# Shaping a minibinder against a LIM zinc-binding domain

The binder covers a surface built from a short helix, adjoining strands and loops of the LIM zinc-binding domain-containing protein from *Pseudoalteromonas rubra*. This surface mixes acidic and aromatic side chains with exposed backbone. All structures here are modeled, and every effect on binding is a prediction drawn from them rather than a measurement.

Target sequence: MLDEKVMIHGQEWLYSDIEKEVSWCKALVWDYQQYLKENDHEHCVICYWTIFKTHDVVSGFAYSANGHWICQECFDYFIK

Starting binder, 92 residues: QEEALRELFRELKALAEAALANAGLSPEQEEEYRRVLDGEPLSFREVVQIARTLLRNARSKEEERRVYRFRRRLDKVSKYYYYDFKFNFRNQ

Co-folded model of the target and the binder:
Amino acid sequence: MLDEKVMIHGQEWLYSDIEKEVSWCKALVWDYQQYLKENDHEHCVICYWTIFKTHDVVSGFAYSANGHWICQECFDYFIK
Amino acid sequence: QEEALRELFRELKALAEAALANAGLSPEQEEEYRRVLDGEPLSFREVVQIARTLLRNARSKEEERRVYRFRRRLDKVSKYYYYDFKFNFRNQ
């Protein structure tokens, strides 16, 4: 059976390897925010993209819910 | 941090080797595991994908616990690296 593939931040993912994370994220309400904690970072729940305090909006802003984060690309593709 | 990264590499290779012995793998799953054993450069994001495949295909509670332990180690090691760099696992 062919496993579906999706491109996120330049990396190809097998959908079966993100399916549970996507489903989990759909159950939450996400708020767009700047990541503000100095000398720390988080990873996107779905694609593990690094989210940290930076002027680069691709990594400096993301969606948060209950202390969890997803990157803008994953939010736009799976949640929006 | 460097020694922790090397230990992480060794465990990933061991998990991938054990997983390749299992029957019923898809071509995509075999390719993921083979990339690890061949020592191809991998980012933490690629390692996470491999770990998710390992967990999905785990055949026992012991194997599941081993993968969860690996994921916790990965999360701790990744705290020292902010960028999506690829790391060479060959001959580590």

Each variant is built on and compared with the working design, the best so far. Edited positions always belong to the binder.

## 1. T53→S/S78→D/Y82→G

T53 hydrogen-bonds to target D17, S78 to target H41 and Y48, and Y82 lies against target D40, H41 and F52. The edits are expected to leave binding about as it is, so the starting design stays. S53 and G82 make only glancing contact, while D78 bonds to target H41 and H43 and Q49 to target Q11. Gains may offset losses.

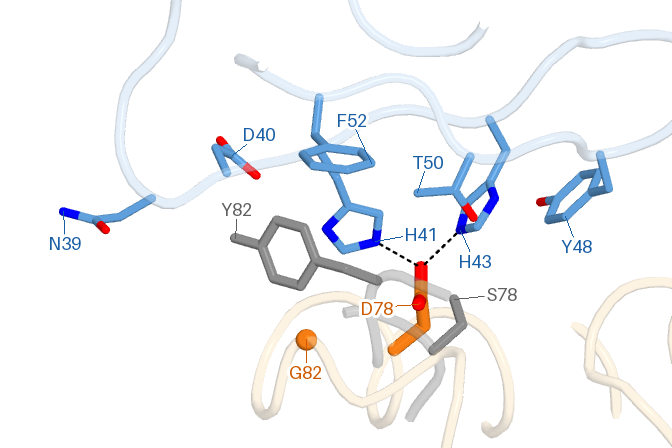
S78→D/Y82→G near target D40, H41, H43 and F52, with old side chains gray, new ones orange and target residues blue. Each close-up shows one of several predicted models, with close polar atoms joined by dashes; the description keeps to bonds found in a majority of the models.

## 2. E28→Y/L74→M/S78→D

E28 rests on target L14, L74 grazes target Y48, and S78 bonds to that tyrosine. These edits are expected to weaken the complex greatly. Y28 keeps its contact and D78 again bonds to the histidines, but M74, D78 and binder D75 all lose hold of Y48. Loosening around this ring may contribute, as may the lost salt bridge from K79 to target D40.

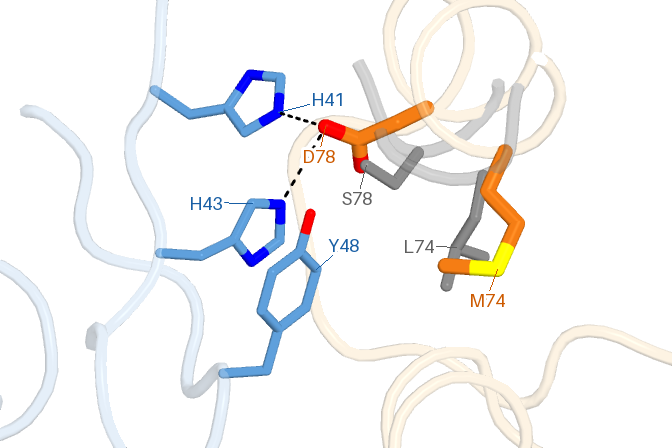
S78→D/L74→M beside target H41, H43 and Y48.

## 3. Q49→N/L74→Y/Y82→R

Q49 bonds to the backbone of target E12 and L14, L74 brushes target Y48, and Y82 covers target D40, H41 and F52. In the model, the combination appears to impair binding severely. No reliable placement emerges, so any explanation, such as asparagine being too short to reach the backbone, is speculative.

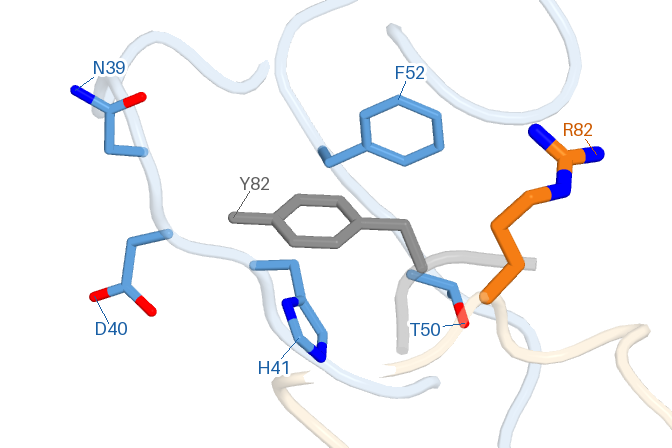
Y82→R near target D40, H41 and F52, with the variant laid onto the earlier design's pose.

## 4. F44→V/L74→I/D84→T

F44 lies against target Y48, L74 skims it, and D84 has no lasting contact. The variant is expected to fall far short of the working design. The new residues keep much the same contacts, which explains little. Elsewhere, new interactions form, but Y82 lets go of target D40 and T53 loses its backbone bond to target D17.

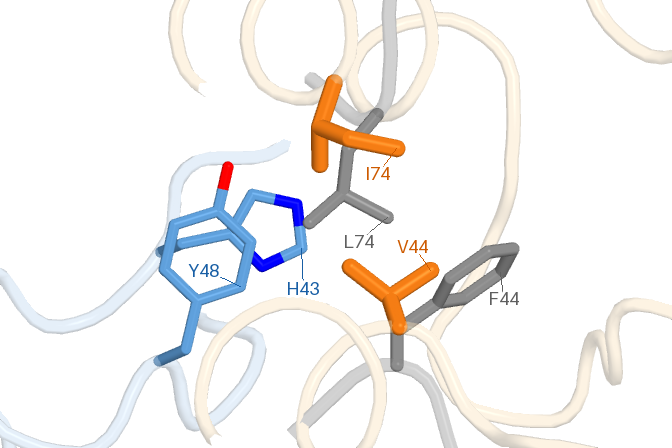
F44→V/L74→I beside target H43 and Y48.

## 5. R45→Q/T53→H/K79→S

R45 hydrogen-bonds to the backbone of target I8, H9 and C47, T53 bonds to target D17, and K79 pairs with target D40. This set is predicted to worsen binding sharply, and the model cannot settle on a complex. Glutamine lacks arginine's reach and array of donors, a plausible cause, although the other edits also remove polar partners.

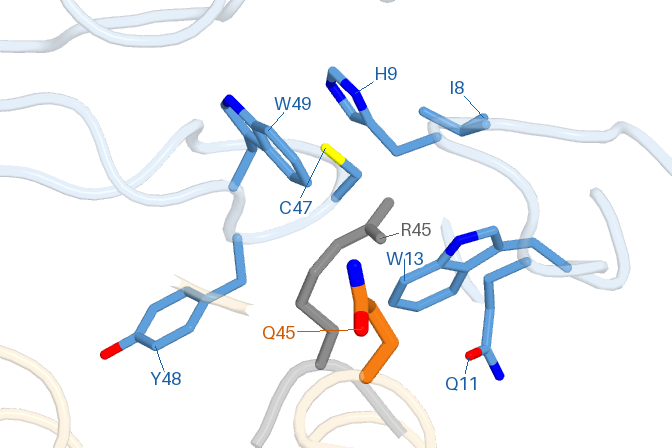
R45→Q among target I8, H9, Q11, C47 and W49.

## 6. R45→Q/Q49→M/S78→G

Besides its backbone bonds, R45 leans on target Q11, Y48 and W49. Q49 bonds to target E12 and L14, and S78 to target H41 and Y48. The edits are expected to weaken binding greatly, again without a dependable pose. The recurrence casts suspicion on R45→Q, but methionine and glycine also give up side-chain hydrogen bonding.

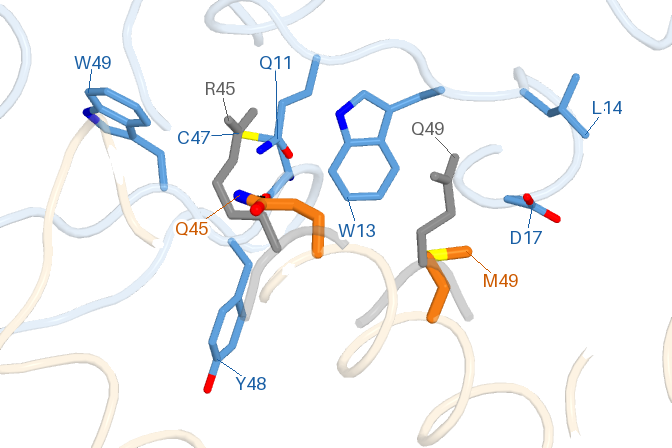
R45→Q/Q49→M near target Q11, W13, L14 and C47.

## 7. F44→Y/R45→Y/E46→I

F44 contacts target Y48, R45 bridges the backbone at target I8, H9 and C47, and E46 grazes target Q11. The complex is expected to be far weaker, and its geometry is uncertain. A rigid tyrosine probably cannot reproduce the spread of hydrogen bonds that arginine supplies.

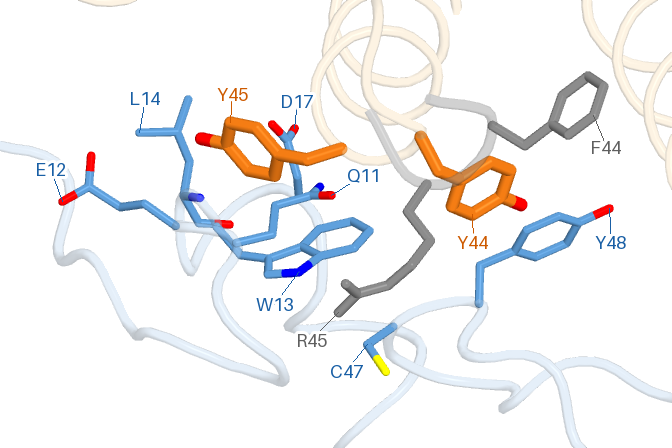
R45→Y/F44→Y near target Q11, W13, C47 and Y48, with the variant laid onto the earlier design's pose.

## 8. V48→A/T53→S/Y83→P

V48 sits against target Y48, T53 bonds to target D17, and Y83 rests on target F52. As modeled, the edits appear to enhance binding, and this variant becomes the working design. A48 still meets the tyrosine, S53 only brushes D17, and P83 settles on target T50. Q49 gains a bond to target Q11, R52 reaches target I18, and E32 no longer sits near the like-charged D17. Smaller side chains may let helix 3 seat better, though no edit is isolated.

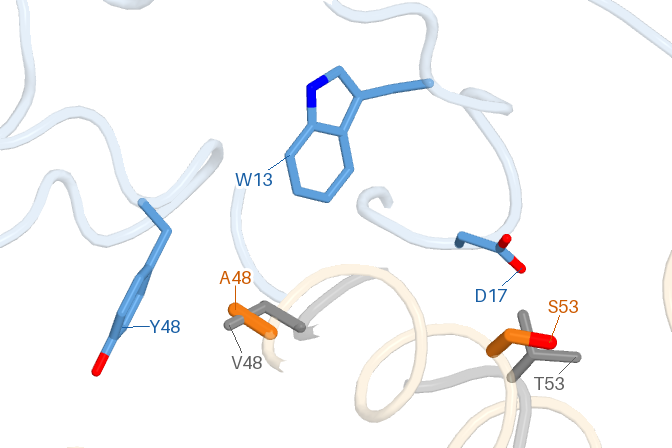
V48→A/T53→S near target W13, D17 and Y48.

## 9. L8→A/Q49→R/S78→D

L8 has no stable target contact, Q49 bonds to target Q11 and the E12 backbone, and S78 bonds to target H41 and Y48. The variant is expected to bind less well than the working design. R49 keeps the E12 bond but not the one to Q11, and D78 trades Y48 for H43. These losses may matter, along with L74 leaving target Y48 and K79 leaving target E42.

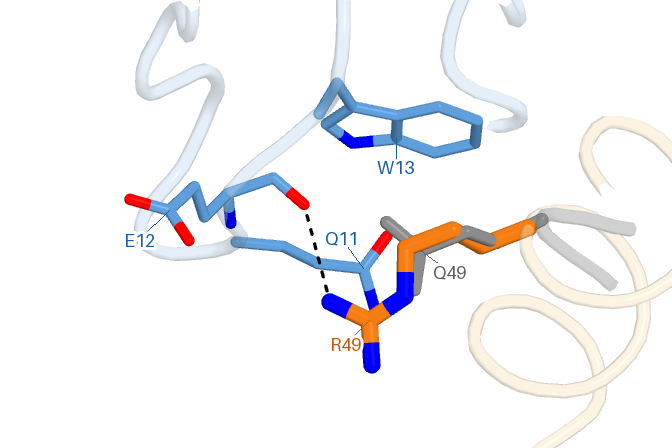
Q49→R beside target Q11, E12 and W13.

## 10. Q29→H/E32→Y/Q49→R

Q29 and E32, in helix 2, make no lasting target contact, whereas Q49 engages target Q11, E12 and W13. The combination tends to worsen predicted binding. H29 gains a hydrogen bond to target D17, and Y32 skims target L14 and D17. R49 again lacks the Q11 bond, suggesting that arginine suits this site less well than glutamine.

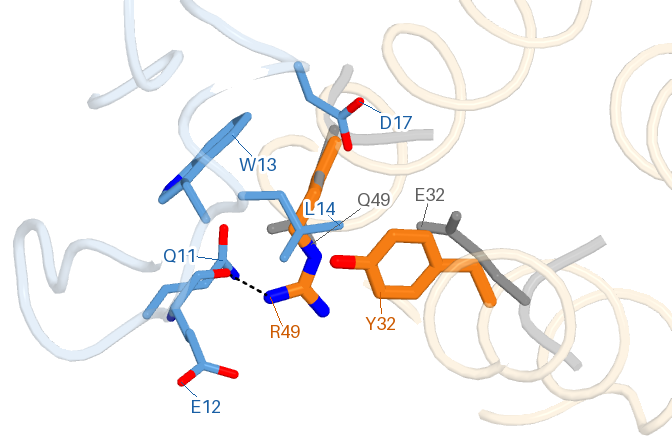
Q49→R/E32→Y near target Q11, E12, W13, L14 and D17.

## 11. F44→V/L55→A/L74→G

F44 brushes target Y48, L55 brushes target K20, and L74 sits firmly against Y48. The edits are expected to weaken binding greatly. V44 meets the tyrosine, but G74 hardly does, and A55 loses touch with the target. Removing both leucines may cost hydrophobic packing, and glycine may destabilize helix 4.

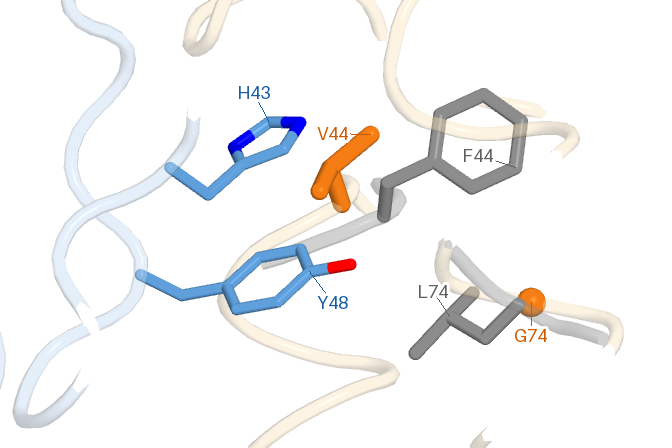
F44→V/L74→G beside target H43 and Y48.

## 12. L25→V/Q29→H/E32→Y

None of the original residues holds a persistent target contact. The edits are expected to strengthen the complex, and the variant becomes the working design. H29 bonds to and rests against target D17, Y32 lightly touches target E12, L14 and D17, and E28 regains target L14. V25 makes no lasting contact. Helix 2 probably benefits from a new donor and one less negative charge beside an acidic surface. The contrast with variant 10 points to Q49→R as the liability there, although L25→V also differs.

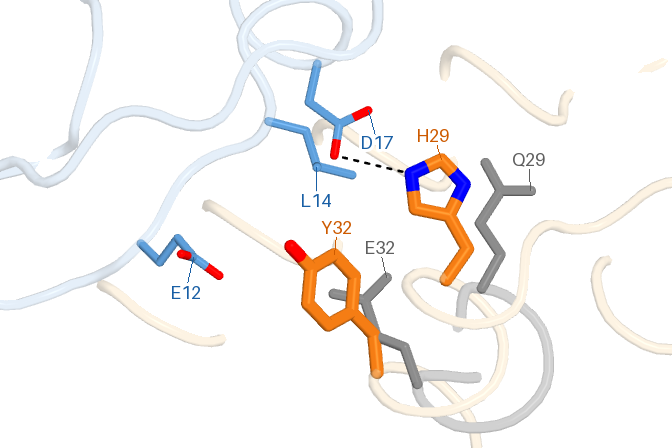
Q29→H/E32→Y near target E12, L14 and D17.

## 13. E46→R/Q49→Y/L55→Y

E46 grazes target Q11, Q49 bonds to target Q11 and E12, and L55 grazes target K20. The modeled changes appear to impair binding severely. R46 adds little, and Y55 lies against K20. Y49 exchanges the glutamine's bonds for one to the target L14 backbone and contacts target D17, where H29 loses its packing. The ring may crowd this site.

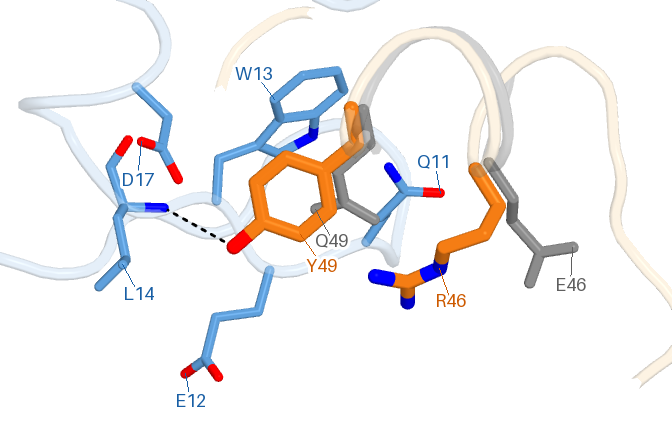
Q49→Y/E46→R near target Q11, E12, W13, L14 and D17.

## 14. Q49→L/R52→N/Y81→F

Q49 bonds to target Q11 and E12. R52 forms a salt bridge with target E21 and bonds to the backbone of target V45 and I46, while Y81 skims target H41. The variant is expected to fall short of the working design. F81 changes little, L49 only rests on target W13, and N52 reaches only target D17. Binder R71 also loses its salt bridge to E21. The loss of these polar links is the likely cost.

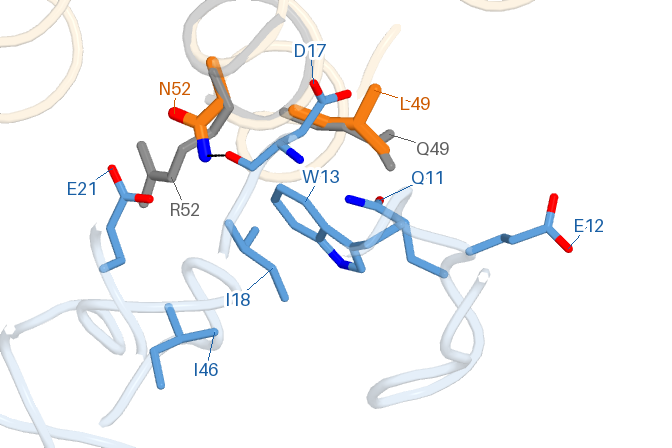
R52→N/Q49→L near target Q11, W13, D17, E21 and I46.

## 15. R45→Q/E46→R/S53→D

R45 bonds to the backbone of target I8, H9 and C47, E46 brushes target Q11, and S53 brushes target D17. This set is predicted to worsen binding sharply. Q45 replaces the arginine's network with a bond to the target Y48 backbone, R46 leans on Q11, and D53 puts negative charge beside D17. Both lost anchoring and repulsion probably contribute.

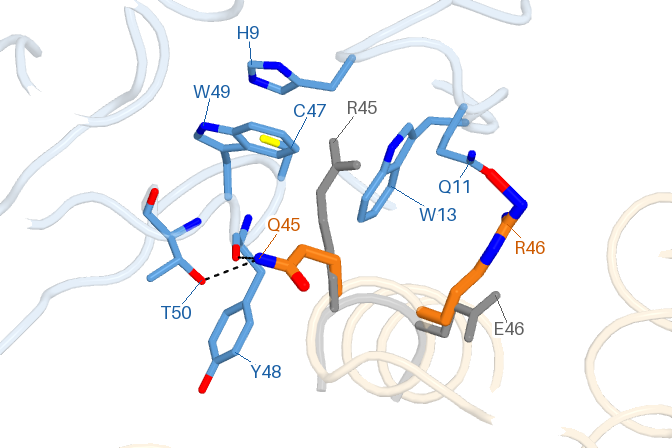
R45→Q/E46→R near target H9, Q11, C47, Y48 and W49.

## 16. Y32→R/Q49→R/P83→Y

Y32 skims target E12, L14 and D17, Q49 bonds to target Q11 and E12, and P83 rests on target T50. The edits are expected to weaken binding greatly. R32 only grazes E12, R49 lacks the Q11 bond, Y83 finds no stable partner, and H29 releases D17. Added positive charge seems not to compensate for these lost contacts.

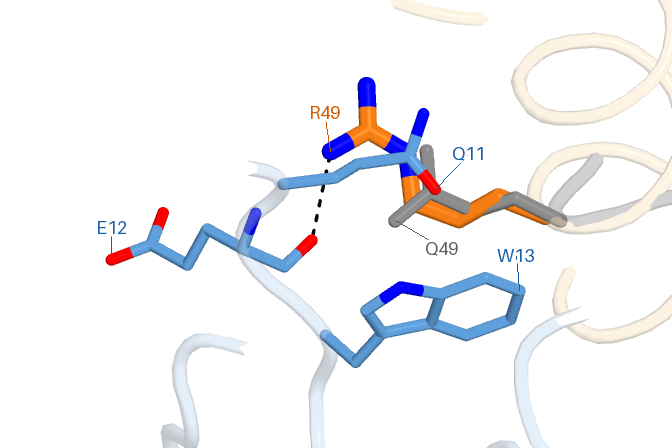
Q49→R beside target Q11, E12 and W13.

## What the target asks of a binder

The best design is variant 12, which carries L25→V/Q29→H/E32→Y/V48→A/T53→S/Y83→P. It is predicted to bind far better than the start, with a confidently modeled interface.

Final sequence: QEEALRELFRELKALAEAALANAGVSPEHEEYYRRVLDGEPLSFREVAQIARSLLRNARSKEEERRVYRFRRRLDKVSKYYYPDFKFNFRNQ

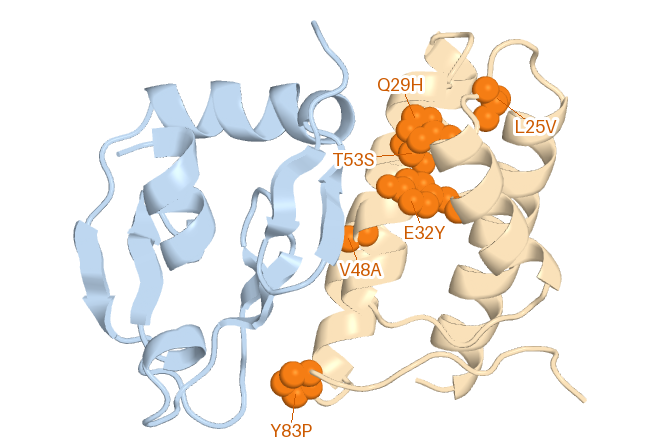
The final complex, with the target pale blue, the binder pale orange and side chains that differ from the start as orange spheres.

The predictions favor long, polar side chains along binder helix 3. R45 reaches the backbone of target I8, H9 and C47, Q49 bonds to target Q11 and E12, and R52 links target E21 with the V45 and I46 backbone. Every variant replacing one of these residues is predicted to bind less well, though always with other edits present.

The target's acidic residues appear to suit donors and well-placed positive charges: binder H29 and R56 at D17, R71 at E21, and K79 at D40 and E42. Target Y48 is best served in these models by nonpolar A48 and L74, with a hydrogen bond from D75. The favored design also has a small serine at 53, a neutral tyrosine at 32 and a proline at 83 against target T50, each gained only in combination.

The predictions argue against shortening R45 or R52, replacing Q49 or L74, and placing acidic side chains near target D17. Arginines added without a specific partner show no predicted benefit, however acidic the surface.